Interviewer: Which surface of the target does this binder cover?

Designer: The target is ribosome-binding factor A from Sorangium cellulosum. The binder, an antibody Fv, sits over a loop and the neighbouring helices, a surface rich in arginine and aspartate. All structures and binding effects here are computed, not measured.

Interviewer: Here are the sequences, numbered sequentially along each chain.

Target: MSGVVKRATRVAERLREDLSNLLRDLRDPRIAGVLVSRVEITDDLQSAKVHVRHEFGAEDAAARRALLKGLEAASGRLRRDVARTMGLRVVPTLRFFYDEGPDAERRIEELLREIKDGSSGERS

Starting design: VH: QVQLVQSGAEVKKPGASVKVSCKGSGYTFKYNYMHWVRQAPGQRLEWIGEINTFKRIAKYNQKFKGRVTLTVDISASTAYMELSSLRSEDTAVYYCARTDSDYDGAVFDIWGQGTLVTVSS VL: DVVMTQSPLSLPVTPGEPASISCRSSQSLVAYSGGNRLNWYLQKPGQSPQLLIYGASNRFSGVPDRFSGSGSGTDFTLKISRVEAEDVGVYYCMQPLQSPYTFGQGTKVEIK

Computed backbone of the complex, before any changes:
């Protein structure tokens, strides 16, 4: 069962995993408890949308704004670290967005539909 | 100037509790971590735990599990460490220390003056 | 827990003489990002600890350049190029990478 695997999708998943590890090292208290839910990257690898939420439960609007401000402040450092850990020649700019629950639920439903339809193209 | 000022020395009996305060000034208190470290006479420094002063979430050294509580009062720019069920081996100088968000990892750049807690019968 | 081991534990020095303190960790102190997470503190007699070096080799603001840190992975060194009287005290290495954060035994530097 094989489908088309996009280059951007593979890089986006590696970036999500790498950012998840790098964010655990940061000592900005605004970033504490962050979860990277998904990453969307352009085909030319110049820009990445990074969707984040808090790992444990809902947070108020002030905590969400503080998280995004902390991530924006760290973006340059994160790009340098990504270049080192992932070996990318072109490191995408990072834009951070708070993942609202409904969006996360819709993405999960889409993924489950892809699995049921057999449209996933990769097996190891 | 950035300072951490701790509460005064305490003398306690075994089985009691102690609560040490640490007031920060000269910086934005809520965007930092506060750590607690103790030093028994002639012994090495020992990390007790940390509290995220923004989210008010603490992590503890498992050695103190169930006996230590870290809290903060943001409006007073003050962190607290409470240690319960005191024993003679808890006699030590207790320090607070902060980690500023500009560092990678737990870098204790400013320390309080220390609070001697003596546990004696 | 990551065990931190210092050598020597006692270091008497003549003023103007160099001093070298070793710190070894039971596990690598390389963070995911690639940096070494090792701090050095000095506790002068009757005082609280003060930061000297962070990230294995970065001098904290106001620390004299006679202090230098080096090393990677599990082996680290603090050097004082010319010991002065104000440098006496106990030096601690500390790993801030893995909870619980742990300190070495300390190295007492004193003027002989």
């Amino acid at each position: 069962m094989s489908g088309v695997v996009k280059r951007a999708t593979r890089v986006a998943e590696r970036l999500r995993e790498d950012l998840s590890n790098l964010l655990r090292d940061l000592r900005d208290p605004r970033i504490a408890g962050v979860l990277v839910s998904r990453v969307e990257i352009t085909d030319d690898l110049q820009s990445a949308k990074v969707h984040v939420r808090h790992e444990f439960g809902a947070e108020d609007a002030a905590a969400r704004r503080a998280l995004l401000k902390g991530l924006e402040a760290a973006s340059g450092r994160l790009r340098r670290d990504v270049a080192r850990t992932m070996g990318l020649r072109v490191v995408p700019t990072l834009r951070f967005f708070y993942d609202e629950g409904p969006d996360a639920e819709r993405r999960i439903e889409e993924l489950l539909r892809e699995i049921k339809d057999g449209s996933s193209g990769e097996r190891s | 100037q950035v300072q951490l000022v701790q509460s005064g020395a305490e003398v306690k009996k075994p089985g009691a509790s102690v609560k040490v305060s640490c007031k920060g000034s000269g910086y934005t208190f809520k965007y930092n971590y506060m750590h607690w470290v103790r030093q028994a006479p002639g012994q090495r420094l020992e990390w007790i735990g940390e509290i995220n002063t923004f989210k008010r979430i603490a992590k503890y050294n498992q050695k103190f599990k169930g006996r230590v509580t870290l809290t903060v009062d943001i409006s007073a720019s003050t962190a607290y460490m409470e240690l319960s069920s005191l024993r003679s081996e808890d006699t030590a100088v207790y320090y607070c220390a902060r980690t500023d968000s500009d560092y990678d990892g737990a870098v204790f750049d400013i320390w309080g003056q220390g609070t001697l807690v003596t546990v004696s019968s | 827990d990551v065990v931190m081991t210092q050598s020597p534990l006692s270091l008497p020095v003549t003023p103007g003489e160099p001093a070298s303190i070793s710190c070894r960790s039971s596990q690598s102190l390389v963070a995911y990002s690639g940096g070494n997470r090792l701090n050095w503190y000095l506790q002068k007699p009757g005082q609280s600890p003060q930061l000297l070096i962070y990230g294995a080799s970065n001098r904290f603001s106001g620390v004299p350049d006679r202090f230098s840190g080096s090393g990677s992975g599990t082996d680290f060194t603090l050097k004082i190029s010319r010991v002065e009287a104000e440098d006496v005290g106990v030096y601690y290495c500390m790993q801030p990478l893995q909870s619980p954060y742990t300190f070495g035994q300390g190295t007492k530097v004193e003027i002989k």

Consider heavy-chain histidine 35 to glutamate and glutamate 50 to aspartate, with light-chain tyrosine 32 to methionine. Worth it?

Designer: Probably not; binding is predicted to fall sharply, so the start remains the current lead. Originally, heavy-chain Glu50 forms a salt bridge with target Arg27, which heavy-chain His35 grazes, and light-chain Tyr32 lies against the target's helices. The variant cannot be placed reliably, so I can only suggest that the shorter aspartate struggles to reach the arginine.

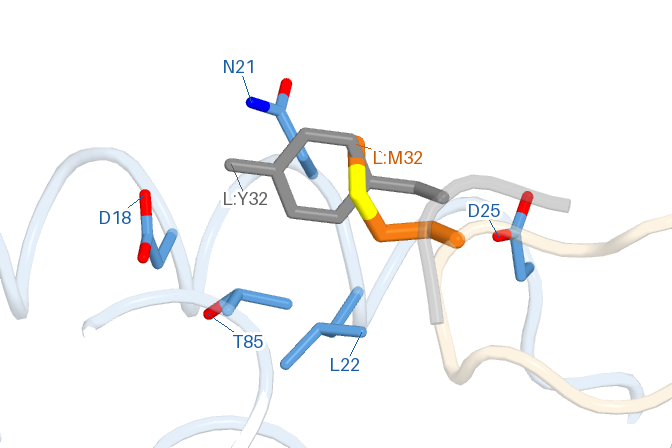
Light-chain tyrosine 32 to methionine near target Asp18, Asn21 and Leu22, with the old side chain gray, the new orange and target residues blue. The close-ups each come from a single predicted structure, whose polar contacts are dashed; only those that persist from model to model count as bonds in the text.

Interviewer: Does heavy-chain serine 101 to alanine, with light-chain tyrosine 32 to phenylalanine, give tighter binding?

Designer: No, predicted binding is essentially unchanged, and neither edit is kept. Alanine rests against target Asp28 as serine does. Phenylalanine keeps the ring's packing but loses hydrogen bonds to target Asp18 and Asp25, suggesting those bonds add little.

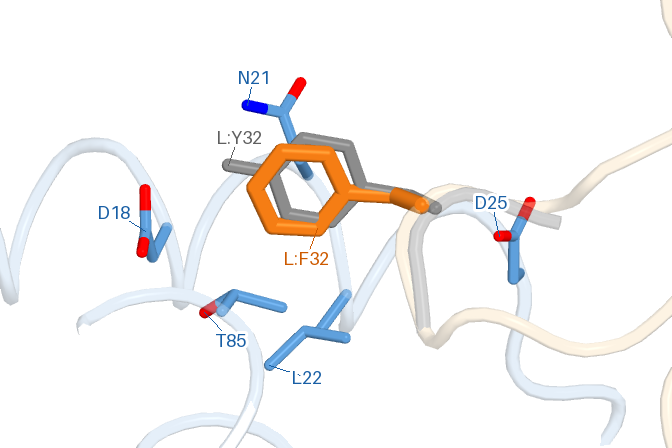
Light-chain tyrosine 32 to phenylalanine, with target Asp18, Asp25 and Thr85.

Interviewer: Do heavy-chain lysine 55 to phenylalanine and aspartate 100 to asparagine strengthen or weaken binding?

Designer: They are predicted to strengthen it, and this becomes the current lead. Phenylalanine gives up lysine's salt bridge to target Glu59 but packs against target Arg30 as well as Ala32. The new asparagine brushes target Arg27. Target Asp25 trades its hydrogen bond with the light-chain Tyr32 backbone for a salt bridge with light-chain Arg37. Either the packing or that bridge could explain the gain.

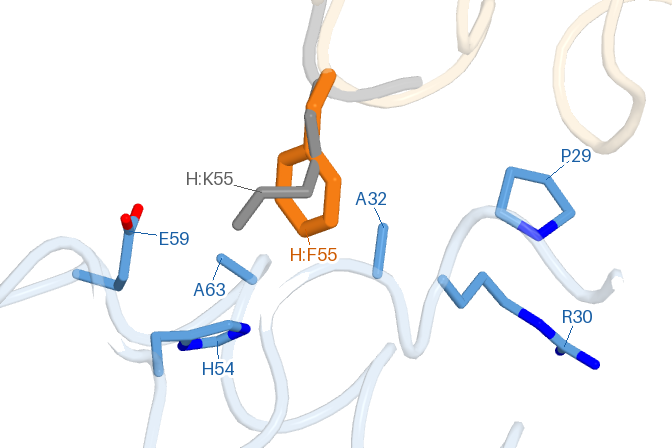
Heavy-chain lysine 55 to phenylalanine, with target Arg30, Ala32 and Glu59.

Interviewer: Are heavy-chain asparagine 52 to phenylalanine and phenylalanine 55 to aspartate worth making?

Designer: Probably not; predicted binding drops steeply, with no dependable structure. Phenylalanine cannot reproduce asparagine's hydrogen bond to the target Pro29 backbone, and aspartate puts a charge where a ring meets target Arg30 and Ala32. Either could be costly.

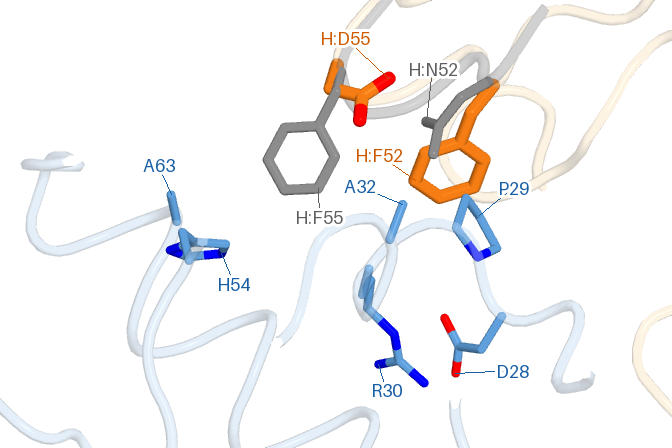
Heavy-chain asparagine 52 to phenylalanine and phenylalanine 55 to aspartate, overlaid on the earlier design's pose beside target Pro29, Arg30 and Ala32.

Interviewer: With heavy-chain glutamate 50 to glutamine and asparagine 52 to serine, does the variant bind more tightly than the current lead?

Designer: No; computed binding is far weaker, and its placement is uncertain. The edits look mild, but glutamine lacks the charge that pairs with target Arg27, and serine may be too short to reach the target Pro29 backbone.

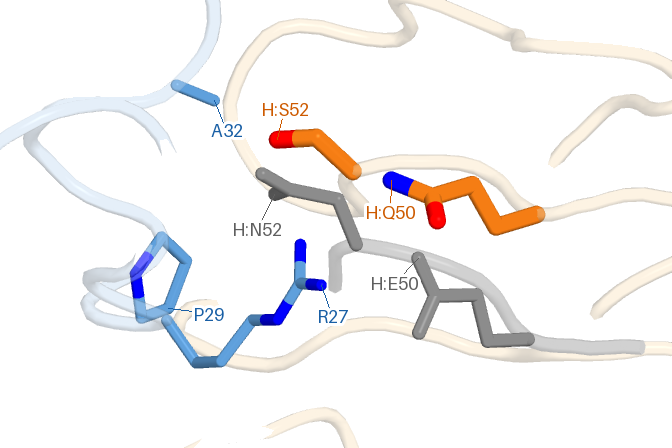
Heavy-chain glutamate 50 to glutamine and asparagine 52 to serine, with target Arg27 and Pro29.

Interviewer: Which way does binding move with heavy-chain tyrosine 31 to glutamate, isoleucine 57 to tyrosine and glycine 105 to tyrosine?

Designer: It is predicted to weaken. Glutamate loses the ring's packing against target Arg30, and light-chain Arg37 loses its bridge to target Asp25. The new tyrosines seem to offer little in return: heavy-chain Tyr57 meets target Phe56 as isoleucine does, and heavy-chain Tyr105 only skims target Arg27.

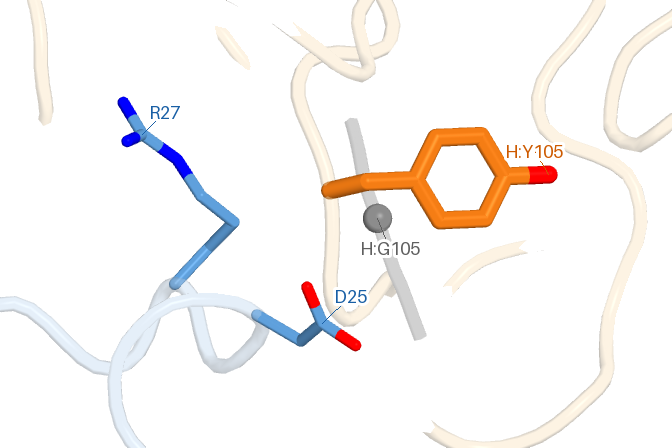
Heavy-chain glycine 105 to tyrosine, with target Asp25 and Arg27.

Interviewer: How about heavy-chain lysine 30 to alanine and threonine 99 to asparagine, plus light-chain proline 96 to glycine? Worth it?

Designer: Probably, yes. A gain in binding is predicted, and all three enter the current lead. Where threonine hardly reaches target Arg27, heavy-chain Asn99 packs against it and forms a hydrogen bond. The heavy-chain Asp102 backbone also bonds to target Arg77, although heavy-chain Asp104 approaches the like-charged target Asp25. The alanine and glycine make little or no contact. An amide suits arginine's hydrogen-bond donors, making asparagine a plausible contributor, but its effect is not isolated.

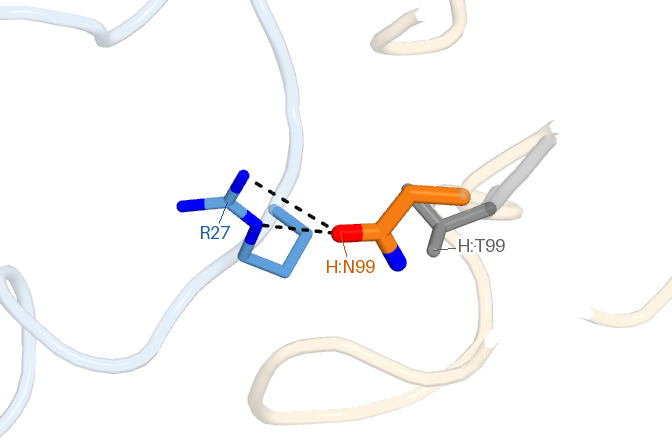
Heavy-chain threonine 99 to asparagine, with target Arg27.

Interviewer: Is binding tighter with heavy-chain serine 101 to glutamate and aspartate 104 to serine?

Designer: No; modelled binding is weaker. Glutamate gains a salt bridge to target Arg30 but sits beside the negative target Asp28. Heavy-chain Ser104 relieves repulsion from target Asp25 and Asp81, yet reduces the salt bridge with target Arg77 to a hydrogen bond. The costs apparently outweigh the gains.

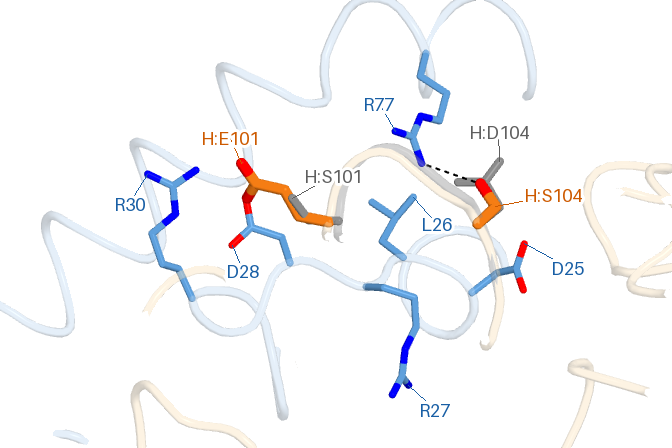
Heavy-chain serine 101 to glutamate and aspartate 104 to serine, with target Asp28, Arg30 and Arg77.

Interviewer: Would heavy-chain serine 101 to valine and aspartate 104 to glycine strengthen or weaken it?

Designer: They are predicted to weaken it. Valine packs against target Arg27 instead of Asp28, and glycine cannot bridge to target Arg77. Heavy-chain Phe54, Phe55 and Asn99 also lose some packing, which suggests the disturbance spreads.

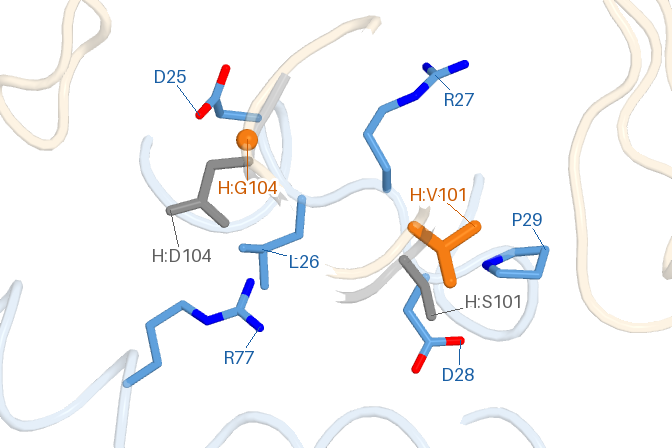
Heavy-chain serine 101 to valine and aspartate 104 to glycine, with target Arg27, Asp28 and Arg77.

Interviewer: Is it worth changing heavy-chain aspartate 104 to valine and glycine 105 to glutamine?

Designer: Probably not; binding is expected to fall. The bridge to target Arg77 disappears, as do glycine's backbone hydrogen bond with target Asp25 and the bond from heavy-chain Asn99 to target Arg27. Heavy-chain Tyr103 gains contacts with target Arg27 and Asp28, while heavy-chain Phe54 loses packing. The binder's loop may settle differently without glycine's flexibility.

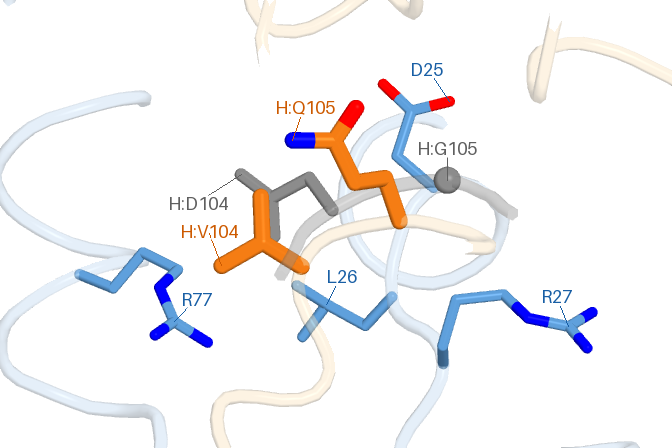
Heavy-chain aspartate 104 to valine and glycine 105 to glutamine, with target Asp25, Arg27 and Arg77.

Interviewer: Does the variant with heavy-chain tyrosine 33 to leucine and asparagine 99 to serine bind more tightly?

Designer: No; predicted binding is weaker. Leucine keeps tyrosine's contact with target Pro29 but not Arg27, and serine loses asparagine's hold on that same arginine. The smaller side chains probably leave it poorly enclosed.

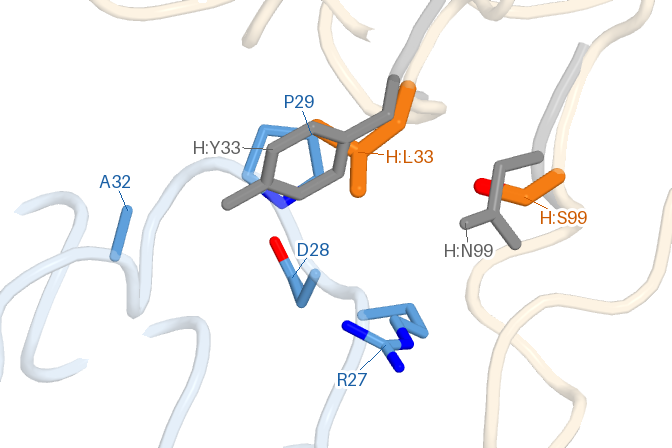
Heavy-chain tyrosine 33 to leucine and asparagine 99 to serine, with target Arg27 and Pro29.

Interviewer: Take heavy-chain asparagine 52 to tyrosine, isoleucine 57 to leucine and asparagine 99 to tryptophan. Stronger or weaker?

Designer: Much weaker in the prediction, with no trustworthy bound arrangement. The isoleucine has no stable contact in the current lead, so suspicion falls on the bulky rings, which replace amides hydrogen-bonded to target Pro29 and Arg27.

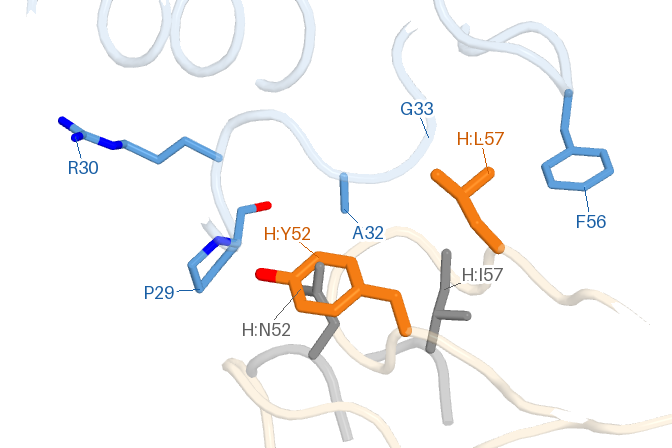
Heavy-chain asparagine 52 to tyrosine and isoleucine 57 to leucine, with target Pro29, Ala32 and Phe56.

Interviewer: Would heavy-chain phenylalanine 55 to leucine, serine 101 to proline and aspartate 104 to glycine be worthwhile?

Designer: Probably not; computed binding falls. The phenylalanine lies against target Arg30, Ala32 and Phe56, whereas leucine makes only glancing contact. Proline trades serine's packing against target Asp28 for a backbone hydrogen bond to target Arg77, but glycine removes the salt bridge there. Lost packing and lost charge pairing may both matter.

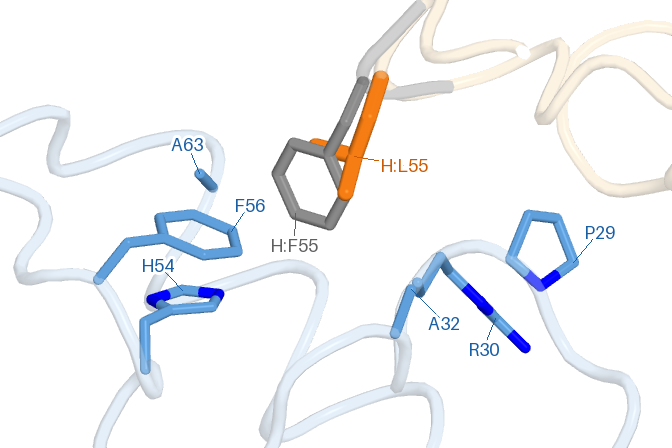
Heavy-chain phenylalanine 55 to leucine, with target Arg30, Ala32 and Phe56.

Interviewer: Do light-chain tyrosine 32 to serine and tyrosine 101 to tryptophan give tighter binding than the current lead?

Designer: Yes, the variant is predicted to bind more tightly and becomes the current lead. Tryptophan packs against target Arg27, which the tyrosine it replaces only grazes. Serine retains contact with target Asn21 but gives up Asp18, Leu22 and Thr85. Heavy-chain Phe54 gains target Ala63, while heavy-chain Phe55 leaves target Ala32. A broader ring against arginine may outweigh the losses, though the edits cannot be judged separately.

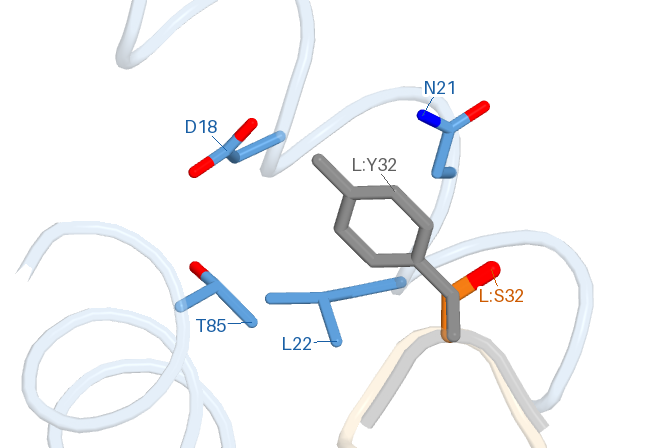
Light-chain tyrosine 32 to serine, with target Asp18, Asn21, Leu22 and Thr85.

Interviewer: Do heavy-chain phenylalanine 54 to tyrosine and glycine 105 to lysine, with light-chain glycine 34 to lysine, strengthen or weaken binding?

Designer: They are predicted to weaken it greatly, although light-chain Lys34 gains a salt bridge to target Asp81. Tyrosine loses the contact with target Ala63, and light-chain Ser32 leaves target Asn21. Heavy-chain Lys105 loses glycine's backbone bond to target Asp25 and lies against target Arg27, where another positive charge may be unwelcome. These contacts do not clearly explain so large a drop.

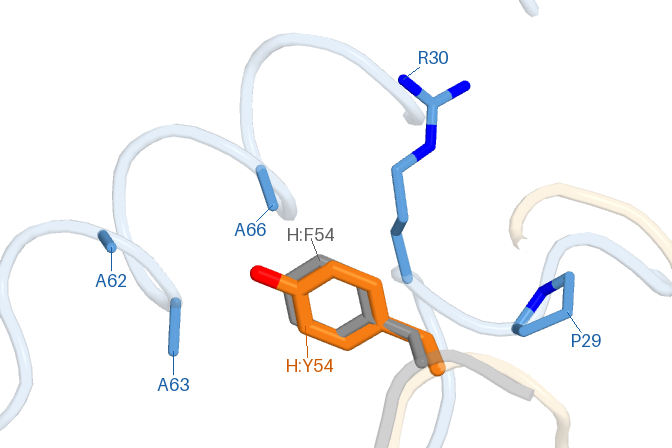
Heavy-chain phenylalanine 54 to tyrosine, with target Pro29, Arg30, Ala63 and Ala66.

Interviewer: Consider heavy-chain asparagine 99 to valine, with light-chain serine 32 to arginine and serine 33 to threonine. Worth it?

Designer: Probably not; binding is predicted to fall. The new arginine hydrogen-bonds to target Asn21, and threonine exchanges contact with target Asp81 for Leu22 and Arg84. But valine packs against target Arg27 without a hydrogen bond, and heavy-chain Glu50 loses its bridge there. Gains along the helices seem unable to repay those losses.

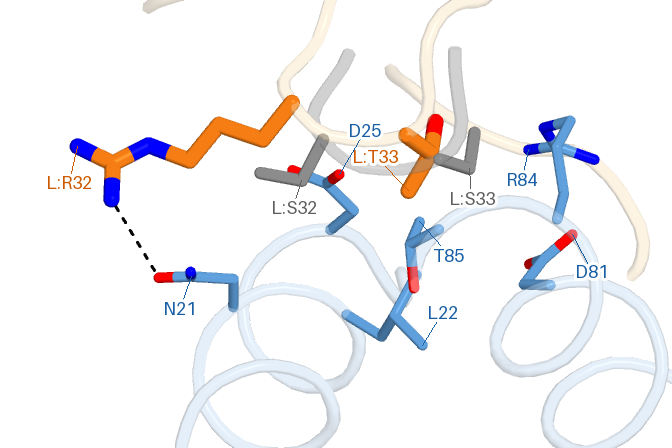
Light-chain serine 32 to arginine and serine 33 to threonine, with target Asn21, Leu22 and Arg84.

Interviewer: Which design comes out best overall?

Designer: The one carrying heavy-chain Ala30, Phe55, Asn99 and Asn100 with light-chain Ser32, Gly96 and Trp101. It is predicted to bind far better than the start, and its interface is modelled with confidence.

Final design: VH: QVQLVQSGAEVKKPGASVKVSCKGSGYTFAYNYMHWVRQAPGQRLEWIGEINTFFRIAKYNQKFKGRVTLTVDISASTAYMELSSLRSEDTAVYYCARNNSDYDGAVFDIWGQGTLVTVSS VL: DVVMTQSPLSLPVTPGEPASISCRSSQSLVASSGGNRLNWYLQKPGQSPQLLIYGASNRFSGVPDRFSGSGSGTDFTLKISRVEAEDVGVYYCMQGLQSPWTFGQGTKVEIK

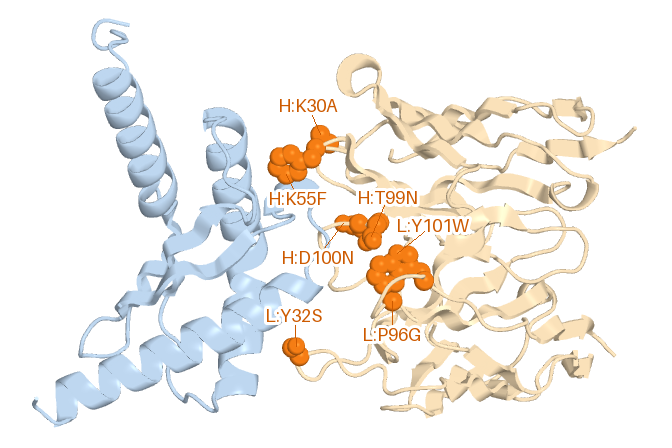
The whole final complex, with the target pale blue, the binder pale orange and side chains that differ from the start as orange spheres.

Interviewer: So what does this target want from a binder?

Designer: Because the edits come in groups, individual preferences are inferences. The predictions favor surrounding target Arg27 with a glutamate at heavy-chain 50, an asparagine at heavy-chain 99, and aromatic rings at heavy-chain 33 and light-chain 101. Around target Pro29, Arg30 and Ala63, they favor the compact hydrogen-bonding heavy-chain Asn52, with rings at heavy-chain 31, 54 and 55. Target Arg77 appears to want heavy-chain Asp104 despite nearby acids, while target Asp25 pairs with light-chain Arg37 and the backbone of heavy-chain Gly105. Light-chain 32 can be small.

The predictions argue against shortening or neutralizing heavy-chain Glu50, replacing heavy-chain Asn52 or Asn99, removing the charge at heavy-chain 104, or adding bulk at heavy-chain 105. A new salt bridge elsewhere is not expected to make up for disturbing this core.